The starting design is a 64-residue helical minibinder modelled against 6-carboxy-5,6,7,8-tetrahydropterin synthase from Limosilactobacillus. Its second helix lies across two target helices, and its first and third helices touch the edges of the site. All structures here are computed, and so is every verdict on whether a mutation helps, harms or preserves binding; nothing is measured.

Target sequence: MENELYKLSFFVNASHMVNINGKLSSKHPHTFEIVCYIKSKGFVAFEEMENNINQILNQLNNHYLNELDAFKEKNPTLENISRLLFKVIGINLESIRCNLVRIEVSESPVRSFVIDNQK

Starting binder sequence: RPETLAEIYARASPDKRPVISMHMGLFADNVRRVRRELGDSPEGRREIEAIRRFYERKAREVAN

Structure prediction before any mutation:
Amino acid sequence: MENELYKLSFFVNASHMVNINGKLSSKHPHTFEIVCYIKSKGFVAFEEMENNINQILNQLNNHYLNELDAFKEKNPTLENISRLLFKVIGINLESIRCNLVRIEVSESPVRSFVIDNQK
Amino acid sequence: RPETLAEIYARASPDKRPVISMHMGLFADNVRRVRRELGDSPEGRREIEAIRRFYERKAREVAN
Repeated sequence: MENELYKLSFFVNASHMVNINGKLSSKHPHTFEIVCYIKSKGFVAFEEMENNINQILNQLNNHYLNELDAFKEKNPTLENISRLLFKVIGINLESIRCNLVRIEVSESPVRSFVIDNQK
Repeated sequence: RPETLAEIYARASPDKRPVISMHMGLFADNVRRVRRELGDSPEGRREIEAIRRFYERKAREVAN
């Protein structure tokens, strides 16, 4: 088996308002689940990967996402949150010789957005 | 001479700014951690400089 990956799950409590057909929704709190699939070069401890990713997630946790500078230009939709996290987590994991292969971001148990870059 | 994270953020297109904004937050958090663990030691200063170079390089790659 050539493609061996670590799978790590995280939870983030945050709220957002999203634009639906020109109309802003009310402020919605969510518990987001973030699942990261990670490939490492050599040994990397779970705690090291967890600390690396939590540095990023702590910037969102317990925040109203719309007020963050990271979401001034784009509404914090499930898709935009996922795209931001995929890029930022992916870059940050490089500092510990890891690559983010796939991310799954869920706003509820049944609604998720997935970004997969297995090439 | 080298661009700072704030300068890279300012020249980046709006669609690139979210990632760079997160890098600025990450840099600040890492500086606080190093200061807590190593104080104002030569080792701490070297680590902060390495962290700065990493995030500035990645931010330039995002912005360019």

Along the binder's second helix, Met22 lies among the target's Gln59, Ala70, Leu84 and Val88. Binder Val19 rests on target Lys87 and Val88, His23 on Ile91, and Leu26 on Gln55 and Ile56, while Asn30 hydrogen-bonds to Gln55. From the third helix, Tyr55 hydrogen-bonds to target Asn92, Phe54 meets Ser95, and Lys58 pairs with Glu94. On the other side, binder Tyr9 and Ser21 hydrogen-bond to Asp69 in a target loop. Every mutation below is in the binder and is made on the running best, initially this design.

The first variant combines Asp15 to Glu with Asp29 to Glu, and the predicted call is far worse. Both aspartates sit on the second helix, grazing target Lys74 and Gln55 respectively. Each mutation keeps the charge and adds one methylene, yet the binder can no longer be placed reliably. Such light contacts do not explain so large a loss.

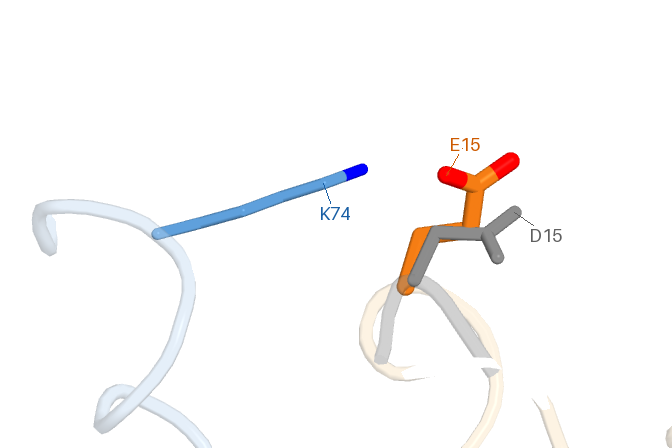
Asp15 to Glu beside target Lys74, with the old side chain in gray, the new one in orange and target residues in blue. In every panel, a dashed line is a polar contact in that particular model; the text goes by what most predictions agree on, which may be fewer bonds.

Pro18 to Gly with Asp29 to Ile is predicted to make the binder bind better. Pro18 rests on target Ala70, whereas glycine only brushes Ala70 and Leu84. Ile29 settles against target Gln59, which the aspartate does not. Binder Leu26 gains contact with target Asn92 and Ser21 fits closer to Asp69, although Met22 loses a backbone hydrogen bond to Gln59. An uncharged side chain at 29 plausibly costs less to bury, but the two effects cannot be separated. This variant becomes the running best.

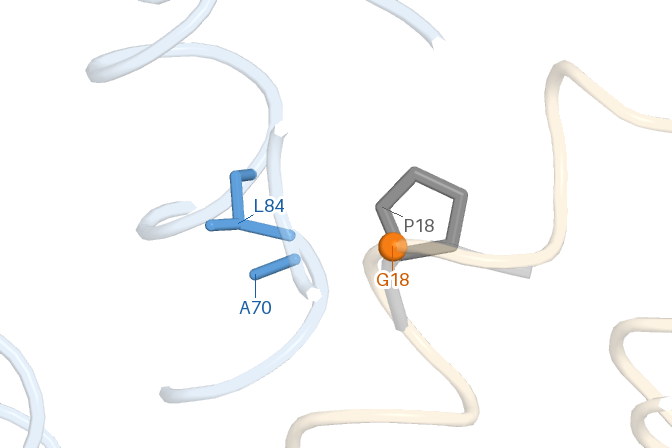
Pro18 to Gly near target Ala70 and Leu84.

Gly25 to Asp and Leu26 to Asn are evaluated together, and the computed effect is strongly unfavorable. Gly25 lies just within reach of target Gln59, and Leu26 covers Gln55, Ile56 and Asn92. The variant finds no dependable binding arrangement. A charge and an amide now sit in the middle of the binding helix, where shedding their water is probably costly.

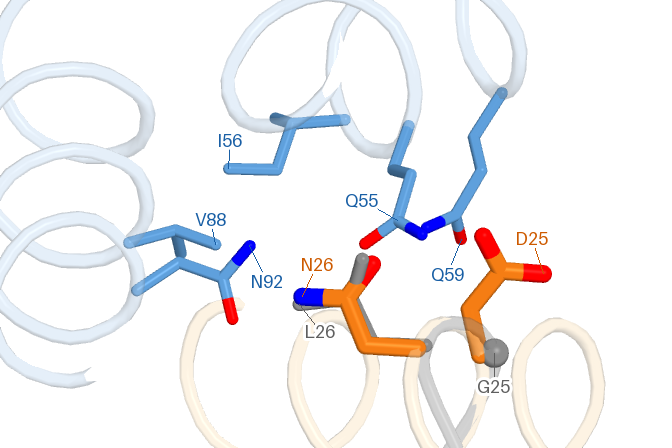
Leu26 to Asn and Gly25 to Asp, laid onto the earlier design's pose, with target Gln55, Ile56, Gln59, Val88 and Asn92.

For Leu26 to His with Val62 to Lys, the prediction is far worse. Again the model cannot settle on a complex. A flat, polar imidazole seems a poor substitute for leucine against target Ile56. However, Val62 on the third helix skims target Lys87 and Ile91, so a lysine there could add charge repulsion.

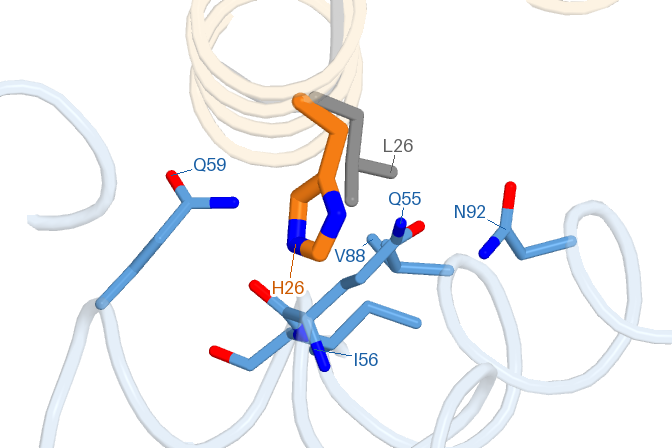
Leu26 to His, laid onto the earlier design's pose, among target Gln55, Ile56, Gln59, Val88 and Asn92.

Asp15 to Gln with Leu26 to Ser is expected to make binding much weaker. Position 15 merely trades a glancing contact with target Lys74 for one with Glu73. Serine only skims the surface that leucine covers, and binder Ile29 leaves target Gln59. The return of the Met22 backbone hydrogen bond does not compensate. Each polar replacement of Leu26 comes with a second mutation, but together they suggest that this spot needs hydrophobic bulk.

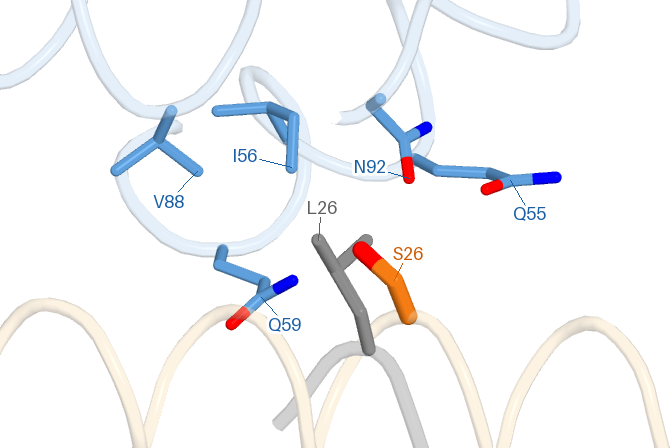
Leu26 to Ser facing target Gln55, Ile56, Gln59, Val88 and Asn92.

Arg17 to Tyr and Ser21 to Ala are assessed next, and the predicted effect is unfavorable. Tyrosine lies against target Glu73, which the arginine hardly reaches, and alanine keeps the serine's contact with Asp69. Binder Met22 loses touch with target Leu60. Removing a positive charge and a hydroxyl beside this acidic loop may outweigh the added ring contact.

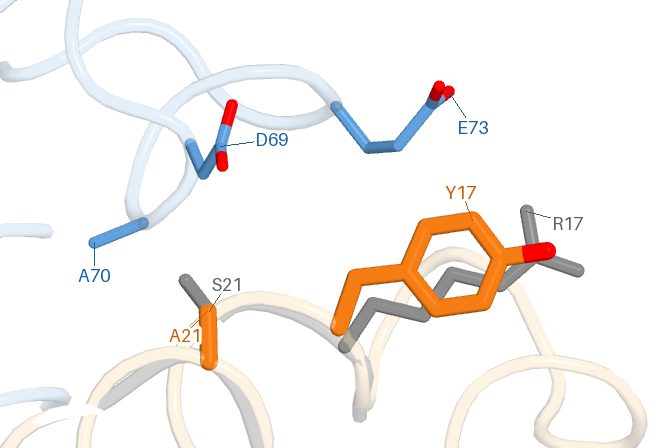
Ser21 to Ala and Arg17 to Tyr beside target Asp69, Ala70 and Glu73.

His23 to Leu with Glu47 to Leu draws a predicted call of far better. Leucine at 23 rests on target Ile91, as histidine does, so the partner is unchanged and only the chemistry differs. An aliphatic side chain can cover isoleucine without burying polar nitrogens. Position 47, on the third helix, has no lasting target contact before or after, though it could act through the binder's own fold. Leu23 is the likelier cause, without being isolated. Both mutations are carried into the new running best.

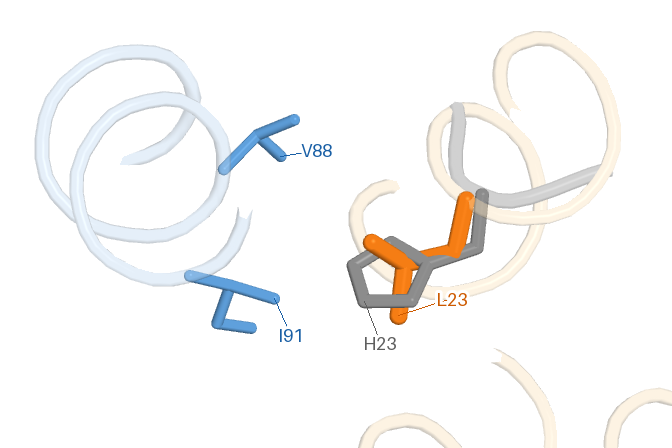
His23 to Leu near target Val88 and Ile91.

Met22 to Arg with Gly25 to Ala is predicted to leave the binder binding far worse. Met22 fills a largely nonpolar hollow formed by target Gln59, Leu60, Ala70, Leu84 and Val88, and Gly25 borders Gln59. Neither replacement holds a contact, and the binder shifts position, with Ser21 leaving target Asp69 and Ile29 leaving Gln59. The hollow offers no acidic partner for a buried guanidinium, making arginine the natural suspect.

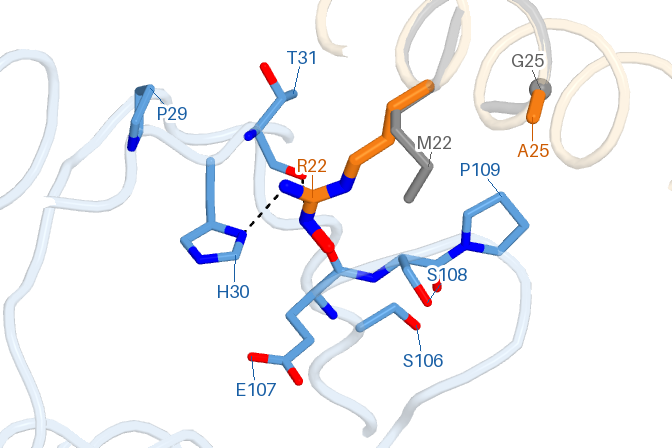
Met22 to Arg and Gly25 to Ala, with the old binder laid onto the new pose, near target Pro29 to Thr31 and Ser106 to Pro109.

Met22 to Tyr and Asn30 to Thr are tested together, and the computed verdict is strongly unfavorable. Tyrosine occupies much of the same hollow and hydrogen-bonds to the backbone of target Ile56, but gives up Ala70. The shorter Thr30 loses the hydrogen bond to target Gln55. Binder Val19 also comes away from target Val88, and Ile29 from Gln55. A rigid ring may prop the helix out of register where flexible methionine adapts, though the loss at 30 may matter too.

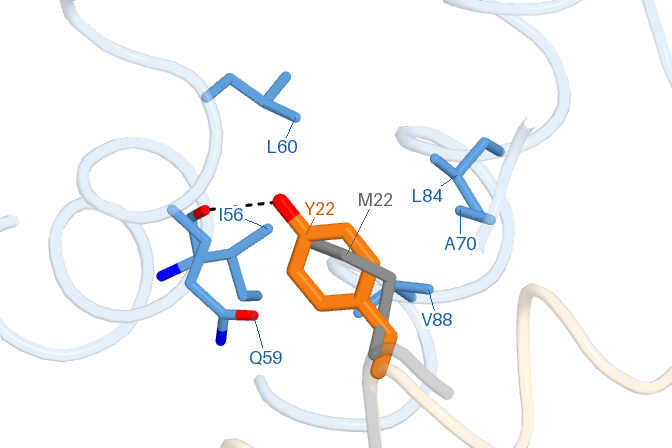
Met22 to Tyr among target Ile56, Gln59, Leu60, Ala70, Leu84 and Val88.

With Leu23 to Phe and Arg33 to Gln, the predicted call is worse. Phenylalanine still lies on target Ile91, glutamine grazes Gln55 as arginine does, and binder Ser21 gains a hydrogen bond to the backbone of target Ala70. The contacts offer no clear explanation. Possibly a flat ring, like that of the original histidine, fits Ile91 less well than leucine does.

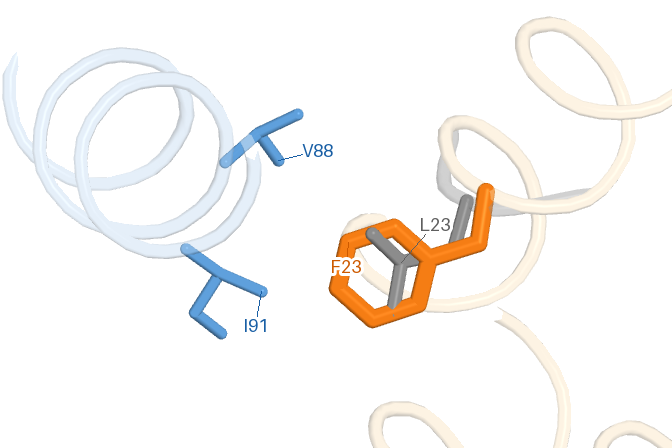
Leu23 to Phe near target Val88 and Ile91.

Gly18 to Pro with Gly25 to Pro is expected to leave binding about the same. Both rings make firmer contacts than glycine, Pro18 with target Ala70 and Pro25 with Gln59. Binder Met22 regains its backbone hydrogen bond and Phe54 reaches target Glu94, while Ile29 loses Gln59. Proline usually strains the middle of a helix, so gains and costs may cancel. The running best keeps both glycines.

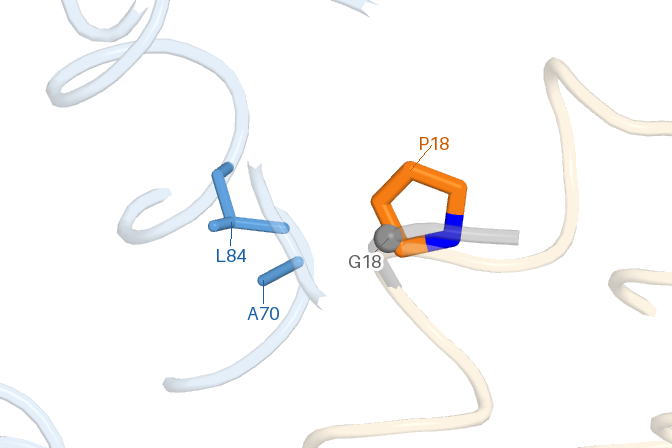
Gly18 to Pro near target Ala70 and Leu84.

Tyr55 to Arg and Lys58 to Leu are evaluated on the third helix, and the prediction is strongly unfavorable. Tyr55 hydrogen-bonds to target Asn92, while Lys58 lays its carbon chain on Ile91 and its charge against Glu94. Neither replacement keeps a stable contact. Binder Phe54 loses target Ser95, and Ile29 and Asn30 lose Gln55. New contacts elsewhere, including a salt bridge from binder Arg17 to target Glu73, suggest that the binder tips toward the loop once this edge lets go.

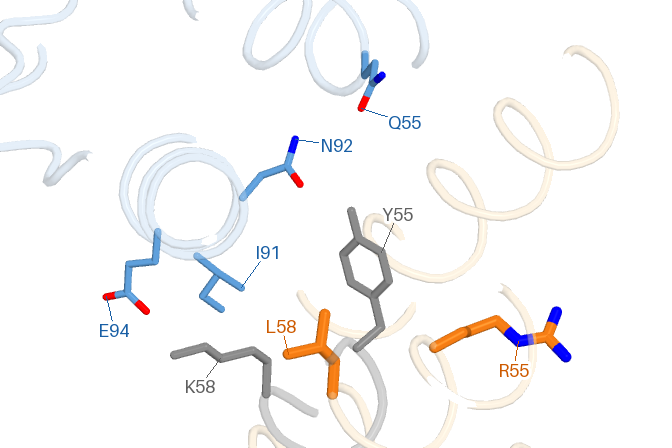
Lys58 to Leu and Tyr55 to Arg, with target Gln55, Ile91, Asn92 and Glu94.

For Ile29 to Leu with Arg33 to Asn, the computed call is no real difference. Leucine keeps the contact with target Gln55 but drops Gln59, which again hydrogen-bonds to the backbone of binder Met22. Asn33 loses the faint touch on Gln55. Arg33 thus looks dispensable, which points toward Phe23 as the cause of the earlier decline. Neither mutation is kept.

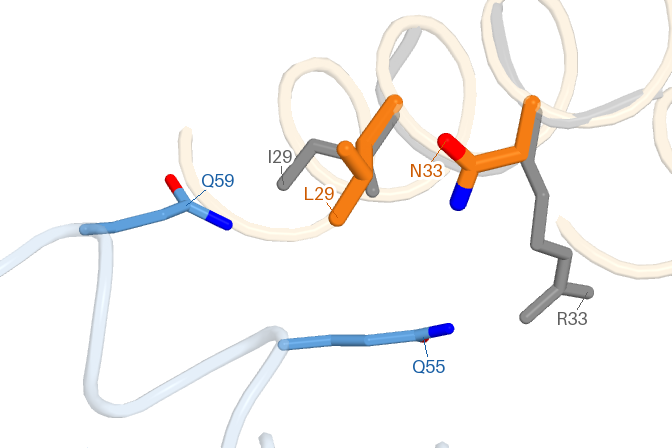
Ile29 to Leu and Arg33 to Asn beside target Gln55 and Gln59.

Gly18 to Pro with Ile29 to Thr is predicted to make the binder bind much as before. Proline again rests on target Ala70, threonine only brushes Gln55, and the Met22 backbone hydrogen bond returns. The running best stays, but neither Gly18 nor the close fit of Ile29 appears essential. The earlier gain may owe more to removing the charge of Asp29.

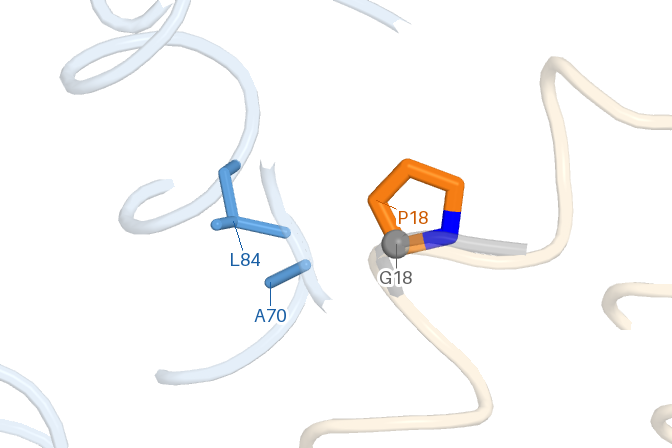
Gly18 to Pro beside target Ala70 and Leu84.

Phe54 to Leu and Tyr55 to Arg are assessed together, and the modelled effect is strongly unfavorable. Leucine loses the ring's contact with target Ser95, while arginine this time keeps a hydrogen bond to Asn92. Even so, binder Leu23 leaves target Ile91, Ile29 and Asn30 leave Gln55, and Arg17 again pairs with Glu73. The hydrogen bond alone seems insufficient, and the aromatic rings may help seat the neighboring helix.

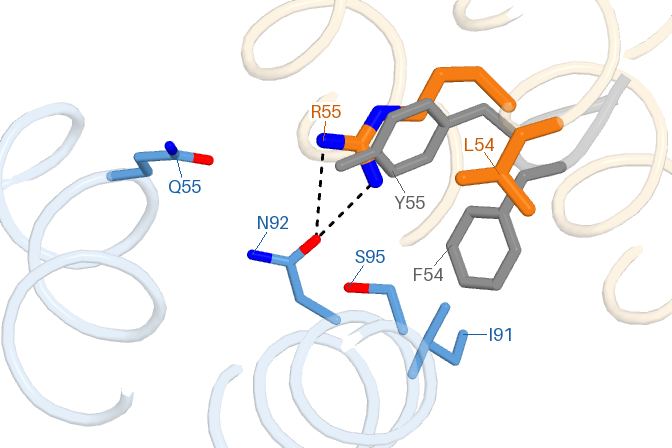
Tyr55 to Arg and Phe54 to Leu, with target Gln55, Ile91, Asn92 and Ser95.

Leu23 to Val with Tyr55 to Thr receives a predicted call of far worse. Valine scarcely reaches target Ile91, and threonine loses the hydrogen bond to Asn92. A new contact between binder Val19 and target Leu84 does not make up for this. Both replacements are shorter and beta-branched, so lost reach and poorer helix formation could each contribute.

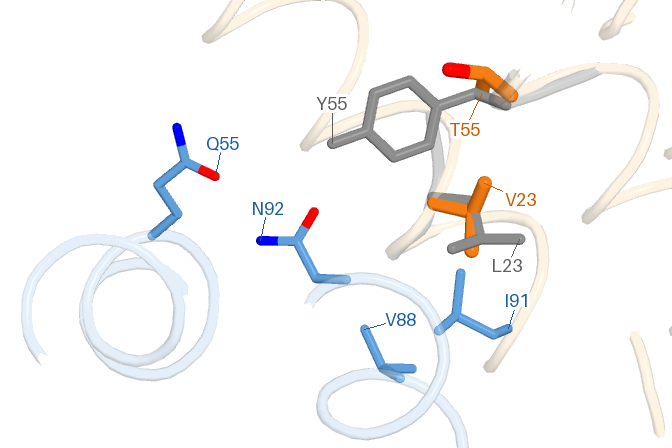
Leu23 to Val and Tyr55 to Thr, with target Gln55, Val88, Ile91 and Asn92.

Tyr9 to Ala with Gly25 to Ser is expected to leave binding essentially unchanged. Alanine on the first helix gives up the hydrogen bond to target Asp69, and binder Ser21 loosens there too. Ser25 forms a hydrogen bond to target Gln59, while binder Met22 gains Ile56 and Phe54 gains Glu94. Either Tyr9 contributes little or the new contacts offset its loss. Neither mutation is carried forward.

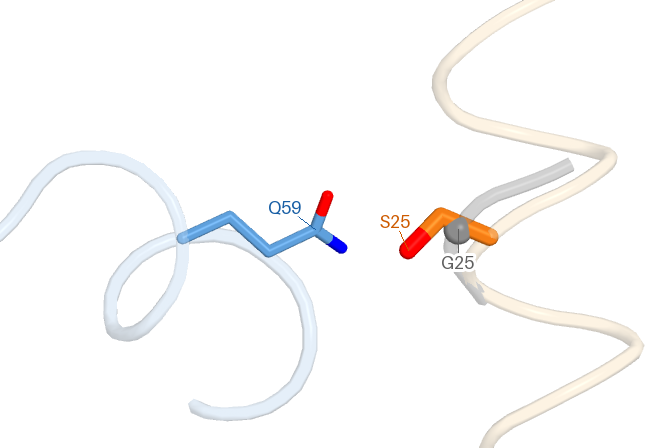
Gly25 to Ser beside target Gln59.

The best design overall carries Pro18 to Gly, His23 to Leu, Asp29 to Ile and Glu47 to Leu. It is predicted to bind far better than the starting design, with a confidently modelled interface.

Final binder sequence: RPETLAEIYARASPDKRGVISMLMGLFAINVRRVRRELGDSPEGRRLIEAIRRFYERKAREVAN

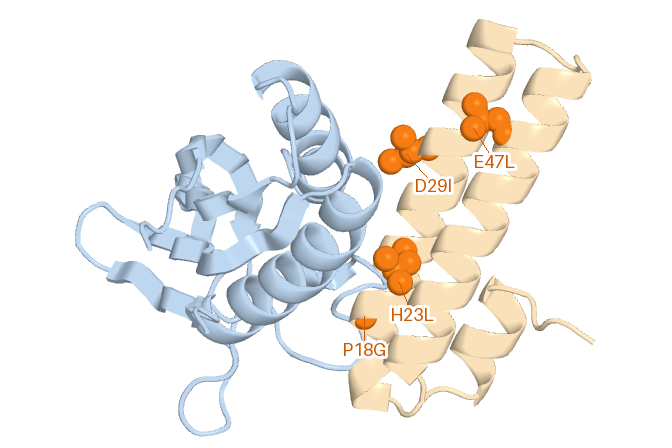
The whole final complex, with the target in pale blue, the binder in pale orange and the side chains that differ from the start as orange spheres.

For this target, the predictions favor an aliphatic strip along the binder's second helix. It consists of a flexible Met22 in the hollow by target Leu60, Leu84 and Val88, Leu23 on Ile91, and Leu26 on Ile56, with Val19 alongside. They also favor keeping the surrounding contacts: binder Asn30 to target Gln55, Ser21 to Asp69, and the third helix's Phe54, Tyr55 and Lys58 against Ser95, Asn92 and Glu94. Binder position 29 accepts several uncharged side chains, 18 takes glycine or proline, 25 takes glycine, serine or proline, and 9 and 33 appear forgiving. Since the mutations come in pairs, these assignments remain inferences. The predictions argue against a charge or a ring at 22, polar residues at 26, rings or a shorter chain at 23, acids at 25 or 29, and giving up the aromatic pair at 54 and 55.